The target is a globin domain-containing protein from Sphingomonadaceae.

Target sequence: MTPHQINLVKTTFVYALPISDAVAADFYDRLFAACPHLRKLFAMDMTAQRQKLMMTLTAIVADLDNLDQLVPMVAELARRHVGYGARDEHYAPVGAALVETLRNALGPRFTSDVEAAWGAAYGLLSSAMIQATRKAA

Starting minibinder: KKSLIDLIGEFLEELAKHFPDLGKKAKKAFEIAKKQFPSRKFAKFFKKIIKLLLSIVKNEGISSDEFEEIKKKAEEI

A model of the two together, with the target as the first chain:
Amino acid sequence: MTPHQINLVKTTFVYALPISDAVAADFYDRLFAACPHLRKLFAMDMTAQRQKLMMTLTAIVADLDNLDQLVPMVAELARRHVGYGARDEHYAPVGAALVETLRNALGPRFTSDVEAAWGAAYGLLSSAMIQATRKAA
Amino acid sequence: KKSLIDLIGEFLEELAKHFPDLGKKAKKAFEIAKKQFPSRKFAKFFKKIIKLLLSIVKNEGISSDEFEEIKKKAEEI
């Protein structure tokens, strides 16, 4: 990722924060519409899950330019998701749901450059998470 | 004797002087998070937001004097 792409991700994430619960709700609605069988991996009450999603995204976005902090955080996240039953095949639909959620939330601010920046950030995150699960073996 | 809430408010006012749109969004996020989280979780969450905001403005080409004013407020938190 370039410094410009990192700054685009950080800035647009802040712009989404005032509606963070709605963003998280929209994300899960899109994910479950695309992958109905994933619903069983989550609790019936999604309130805490939506808050955890936004706290986790905040931490990741805040450290996108700080690999010393980002790498251990991603490895721990990957270990926890394997324990919950998440699989490598789930990362693509998660990424698609995230991008569409941000497109809806940001409206005109979600330019092609912003889309590319978020795609690069998610590509980095998902690759690191997959690699961390494989190295645990 | 300033509270965490007061210190964050001062930081957000300093930020908004230089970045009105970013500051407005951050202030809205602050009010929502304050209502949504217990004091412990709020502090943890919003300190990450402050780190994020500092990173954004450092890369936006403001003067080093302006950045240091914003950074000083963040360091008090």

All structures and effects on binding described here are computed predictions, not measurements.

## Mutant 1

Q: Is the predicted effect of L22D/K51R on affinity positive, negative, or null?

A: Strongly negative, so the starting design remains the baseline. Binder Leu22 originally rests against target Val14 and Tyr15, and binder Lys51 forms a salt bridge with target Asp63. The mutant cannot be placed reliably on the target. Since arginine keeps the positive charge, the likelier culprit is aspartate in a hydrophobic contact.

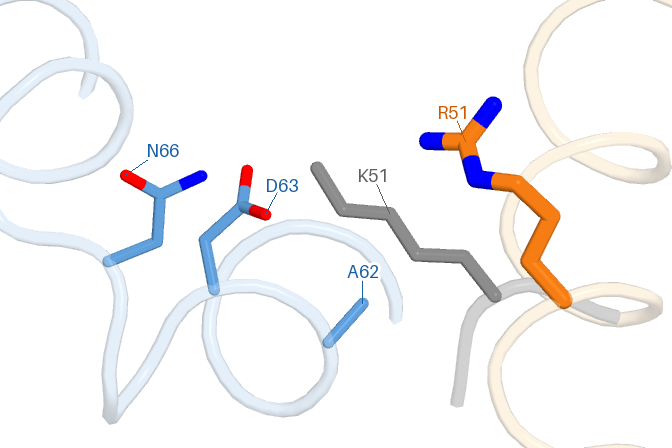
K51R near target Ala62, Asp63 and Asn66, with the old side chain gray, the new one orange and target residues blue. Here and below, any dashes link polar atoms that lie close in one sampled model; the text goes by what most predictions agree on, which may be fewer bonds.

## Mutant 2

Q: Is I56V/N59D/I77L predicted to improve on the baseline?

A: No, it is a large step backward, with no dependable bound structure. In the baseline, binder Ile56 lies against target Lys10 and Thr11, binder Asn59 grazes target Asn7, and binder Ile77 makes no lasting contact. Shortening Ile56 may remove useful packing, though its effect is not isolated.

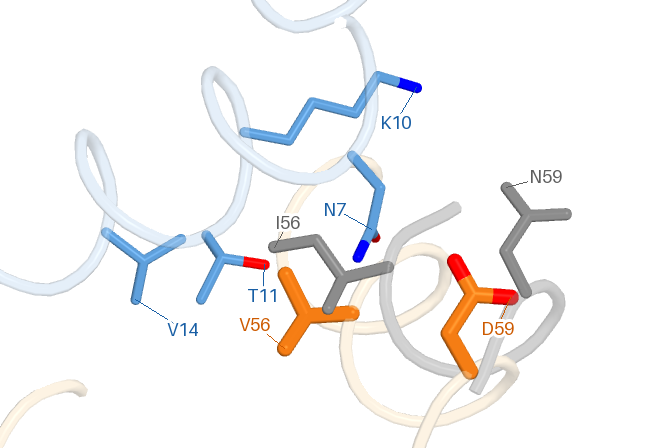
I56V/N59D beside target Asn7, Lys10, Thr11 and Val14.

## Mutant 3

Q: How would predicted binding shift if the binder took on K25R/K28V/K51M?

A: It would likely weaken. Binder Met51 cannot keep the salt bridge to target Asp63. Binder Arg25 retains target Tyr15 but loses Pro18 and sits near the target's positive Arg109, while binder Val28 preserves its predecessor's Pro18 contact. Poorer electrostatics may outweigh the contacts gained elsewhere.

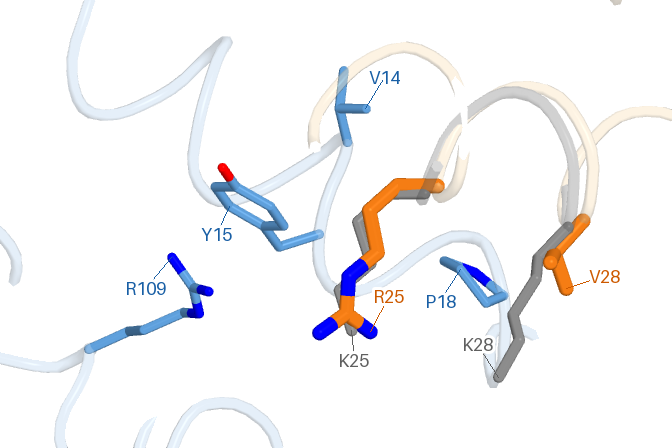
K25R/K28V with target Val14, Tyr15, Pro18 and Arg109.

## Mutant 4

Q: Is the computed effect of K25L/I32K/L53K on affinity positive, negative, or null?

A: Strongly negative. In the baseline, binder Lys25 meets target Tyr15 and Pro18, binder Ile32 also meets Pro18, and binder Leu53 covers target Val14. No convincing complex emerges for the mutant, plausibly because lysines replace hydrophobic side chains against a nonpolar surface.

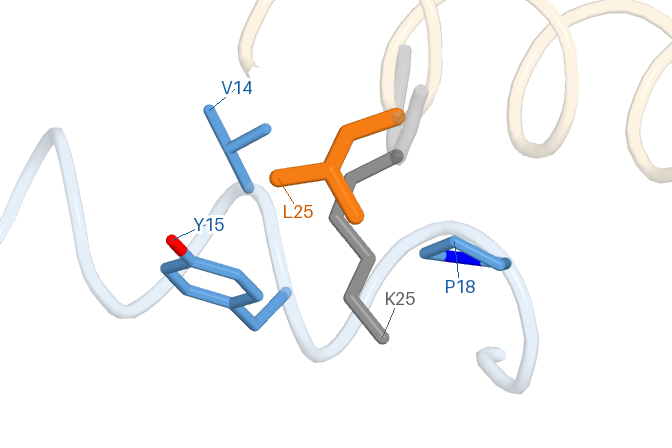
K25L beside target Val14, Tyr15 and Pro18.

## Mutant 5

Q: Is D21E/K48N/V57A expected to be an improvement on the baseline?

A: Yes, and it becomes the new baseline. Binder Lys48 only brushes the target, whereas the shorter, neutral Asn48 settles against target Thr58 and Ala59. Binder position 21 stays marginal and 57 stays out of contact. Elsewhere, binder Lys41 and Lys51 gain packing on target Met55 and Ala62 respectively, and a backbone hydrogen bond links binder Gln36 with target Gln51, although binder Ile49 leaves Thr58. A closer fit around Asn48 is a reasonable but unproven explanation.

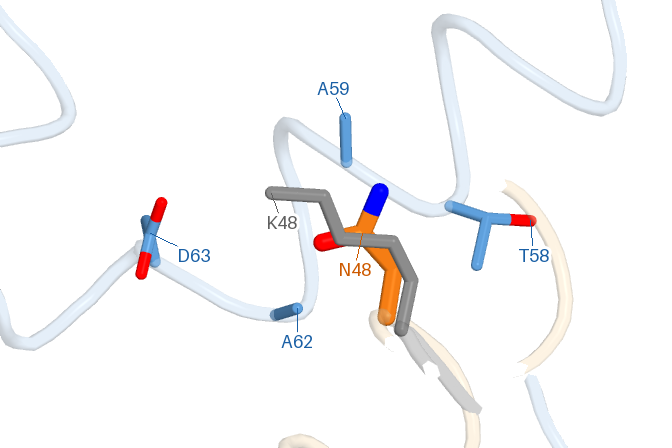
K48N with target Thr58, Ala59, Ala62 and Asp63.

## Mutant 6

Q: How would modelled binding shift with I32V/K41D?

A: It would probably strengthen, and both mutations are carried forward. Binder Val32 has less contact with target Pro18 than isoleucine does, and binder Asp41 stays against target Met55. The gains lie nearby: binder Ala29, Lys44 and Phe45 pick up target Pro18, Met55 and Met54 respectively, suggesting that the helices seat a little differently.

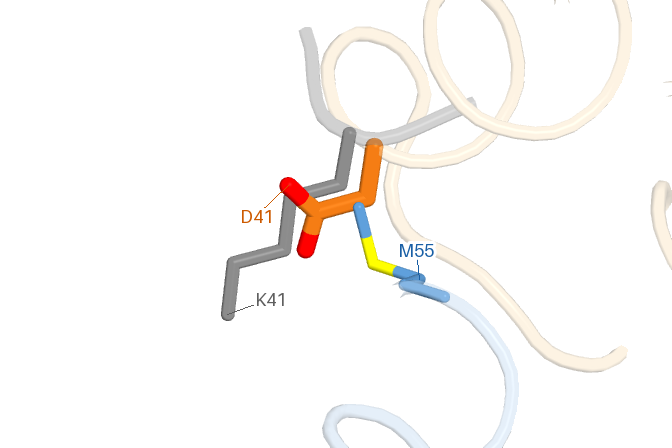
K41D beside target Met55.

## Mutant 7

Q: Is the predicted effect of K44F/N48V on affinity positive, negative, or null?

A: Negative. Binder Val48 still meets target Thr58 and Ala59, but binder Phe44 only skims target Met55, where lysine packs. Binder Asp41, Phe45 and Lys51 also lose their packing on target Met55, Met54 and Ala62. The added hydrophobicity seems to come at the expense of fit.

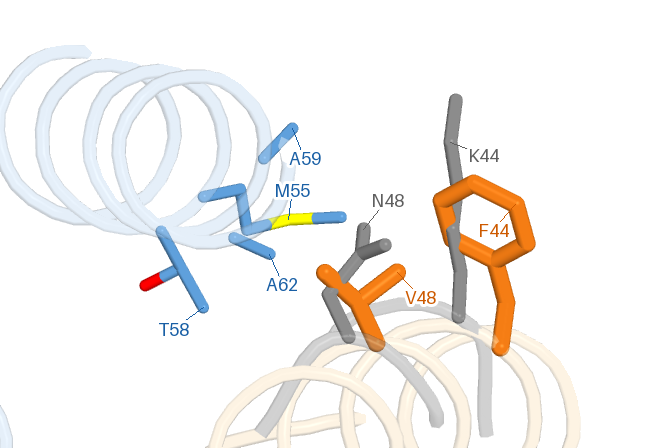
K44F/N48V with target Met55, Thr58, Ala59 and Ala62.

## Mutant 8

Q: Is E21K/K51R/L52D predicted to improve on the baseline?

A: No, it is far worse, and its position on the target is uncertain. In the baseline, binder Leu52 nestles among target Lys10, Phe13, Val61 and Ala62, where burying aspartate should be costly. E21K also reverses a charge that can pair with target Arg109, and K51R alters the partner of target Asp63, so the blame may be shared.

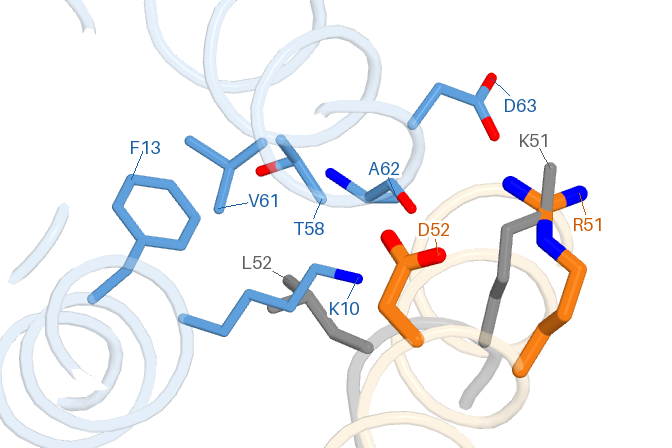
K51R/L52D laid onto the baseline pose, near target Lys10, Phe13, Val61, Ala62 and Asp63.

## Mutant 9

Q: How would predicted binding shift if the binder took on A33F/F37L/F45M?

A: It would probably strengthen, making this the baseline. Binder Phe33 reaches target Leu17 and Ser20, where alanine makes no steady contact. Binder Leu37 keeps target Gln51 but gives up Met55, and binder Met45 keeps target Met55 and Thr58 but gives up Met54. The hydrogen bond at binder Gln36 also goes. The new aromatic packing may more than repay these losses.

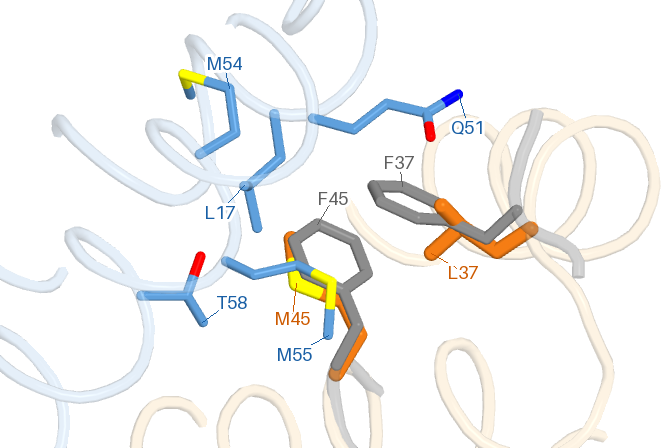
F37L/F45M with target Leu17, Gln51, Met54, Met55 and Thr58.

## Mutant 10

Q: Is the expected effect of N48V/S55T/I56F on affinity positive, negative, or null?

A: Strongly negative. Binder Thr55 lacks serine's hydrogen bond to target Lys10, binder Phe56 keeps target Thr11 but leaves Lys10, and binder Val48 loses target Ala59. The hydrogen bond between binder Glu60 and target Asn7 disappears too. The surface around Lys10 may have little room for extra bulk.

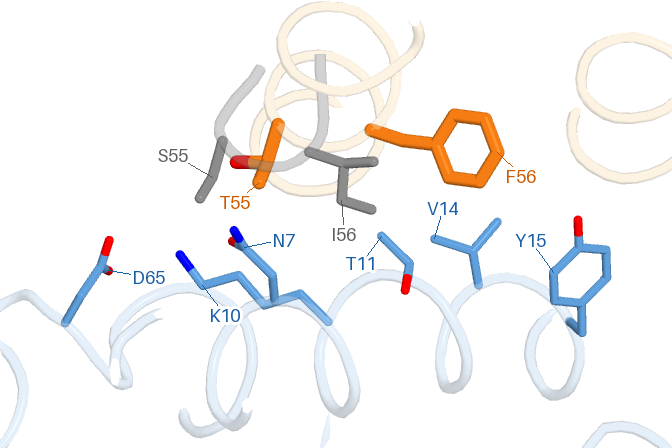
S55T/I56F near target Asn7, Lys10, Thr11 and Asp65.

## Mutant 11

Q: Is E21G/L52K predicted to be an improvement?

A: No, it is a large step backward, with no trustworthy binding arrangement. Binder Glu21 only grazes target Tyr15 in this baseline, while binder Leu52 occupies the largely nonpolar site by target Phe13 and Val61. Mutants with either charge at 52 fare badly, suggesting a need for a hydrophobic residue, although glycine at 21 could also destabilize its helix.

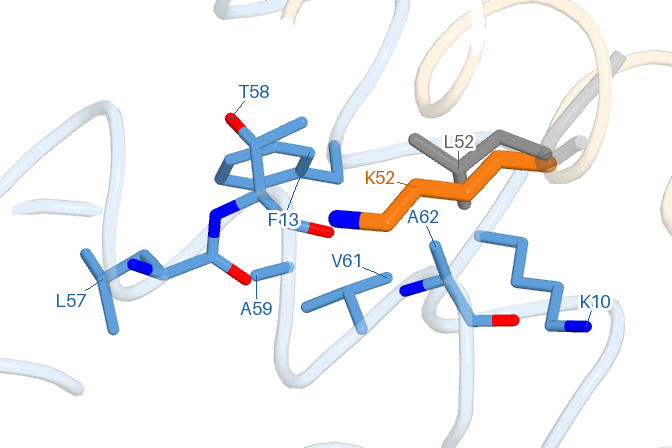
L52K laid onto the baseline pose, among target Lys10, Phe13, Val61 and Ala62.

## Mutant 12

Q: How would computed binding shift with K1S/E75D?

A: It would probably strengthen, and the baseline takes on both mutations. Neither position makes steady contact before or after. The only new feature, binder Lys25 approaching target Arg109, should be repulsive, so the contacts do not explain the gain.

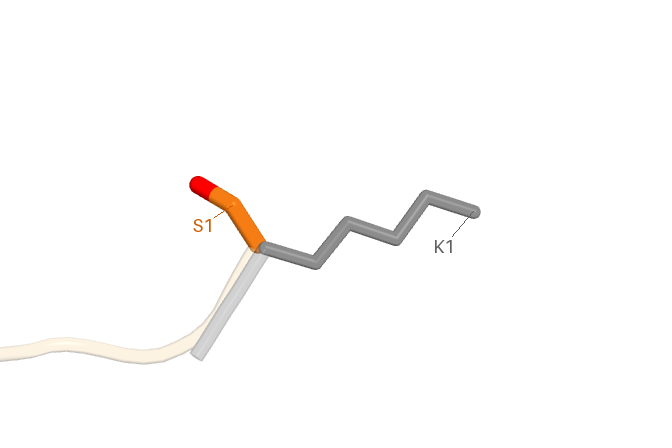
K1S, with no target residue near enough to draw.

## Mutant 13

Q: Is the predicted effect of F33A/N48K/I56V on affinity positive, negative, or null?

A: Strongly negative. Binder Ala33 no longer reaches target Leu17 and Ser20. Binder Lys48 moves from target Thr58 toward Ala62 and forms a salt bridge with Asp63, while binder Val56 still meets target Lys10. The new charge pair apparently cannot make up for the lost packing.

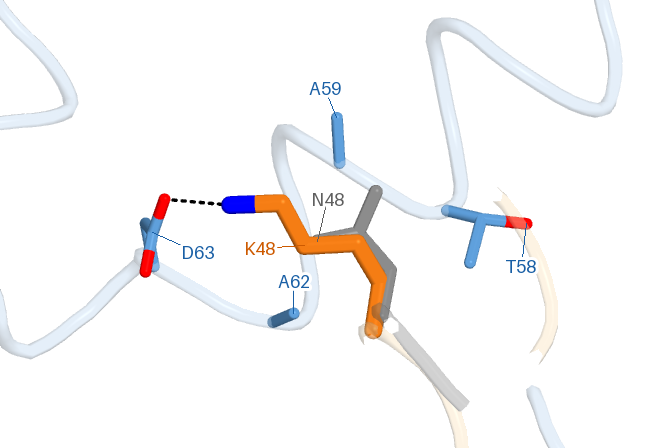
N48K with target Thr58, Ala59, Ala62 and Asp63.

## Mutant 14

Q: Is K28Q/S39D expected to improve on the baseline?

A: No, it is roughly equal and is not kept. Binder Gln28 rests on target Pro18 as lysine does, suggesting that this contact needs no charge, and binder position 39 stays off the interface. Binder Lys25 moves away from target Arg109 without evident benefit.

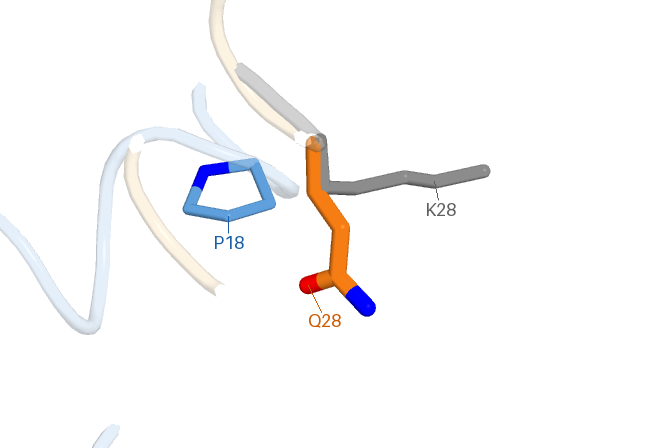
K28Q beside target Pro18.

## Mutant 15

Q: How would predicted binding shift if the binder took on K25L/A26G/R40K?

A: It would probably not shift, so the baseline stands. Binder Leu25 keeps target Tyr15, trades Pro18 for Val14 and removes the like charge near Arg109. Binder positions 26 and 40 have little or no contact. Any gain may be offset by losses elsewhere, including binder Glu60's hydrogen bond to target Asn7.

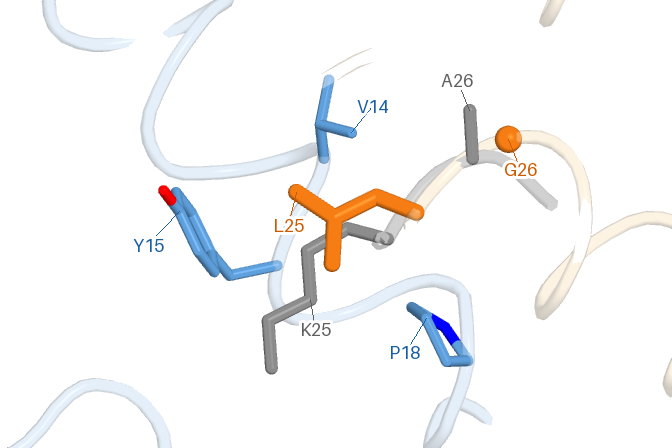
K25L/A26G with target Val14, Tyr15 and Pro18.

## Mutant 16

Q: Is the modelled effect of K25L/F33L/D41E on affinity positive, negative, or null?

A: Essentially null, leaving the baseline unchanged. Binder Leu25 again covers target Val14 and Tyr15, binder Glu41 keeps target Met55, and binder Leu33 only brushes target Leu17 and Ser20. Either leucine is an adequate substitute at 33, or the other mutations compensate for its looser contact.

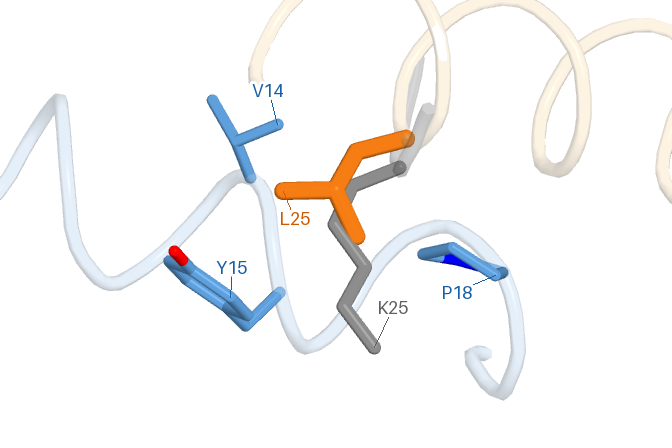
K25L near target Val14, Tyr15 and Pro18.

## Mutant 17

Q: Is D6K/K44E predicted to improve on the baseline?

A: No, it is about equal and is not adopted. Binder position 6 has no steady contact, and binder Glu44 lies against target Met55 as lysine does. That contact probably relies on the side chain's flexible carbon stem more than its charge.

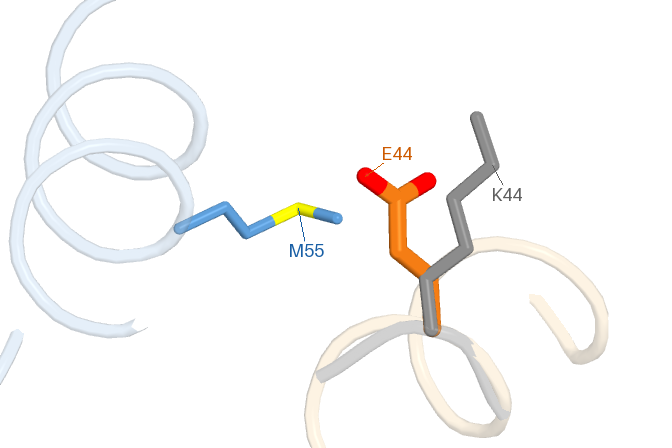
K44E beside target Met55.

## The final design

The best design is mutant 12, which is predicted to bind far better than the start, with a confidently modelled interface. It carries K1S/D21E/I32V/A33F/F37L/K41D/F45M/K48N/V57A/E75D.

Final sequence: SKSLIDLIGEFLEELAKHFPELGKKAKKAFEVFKKQLPSRDFAKMFKNIIKLLLSIAKNEGISSDEFEEIKKKADEI

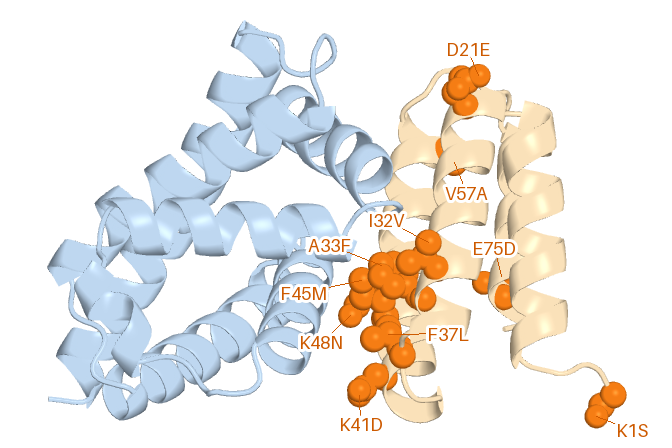
The final complex, with the target pale blue, the binder pale orange and side chains that differ from the start as orange spheres.

Because every mutant combines mutations, preferences at single positions are inferences. The predictions favor a hydrophobic core on the binder's second and third helices: Leu52 against target Val61 and Ala62, Leu22 and Leu53 on target Val14, and Ala29, Ile49 and a large nonpolar residue at 33 around target Leu17.

Around that core, they favor binder Asn48 against target Thr58 and Ala59, binder Lys51 paired with target Asp63, and the binder's small, hydrogen-bonding Ser55 and branched Ile56 at target Lys10. Binder Met45 covers target Met55, flanked by an acidic residue at 41 and a flexible one of either charge at 44. Binder positions 25 and 28 tolerate some variety.

The predictions argue against charges at binder positions 22, 52 and 53, alanine at 33, an aromatic ring at 44, valine or lysine at 48, and changes of size at 55 and 56.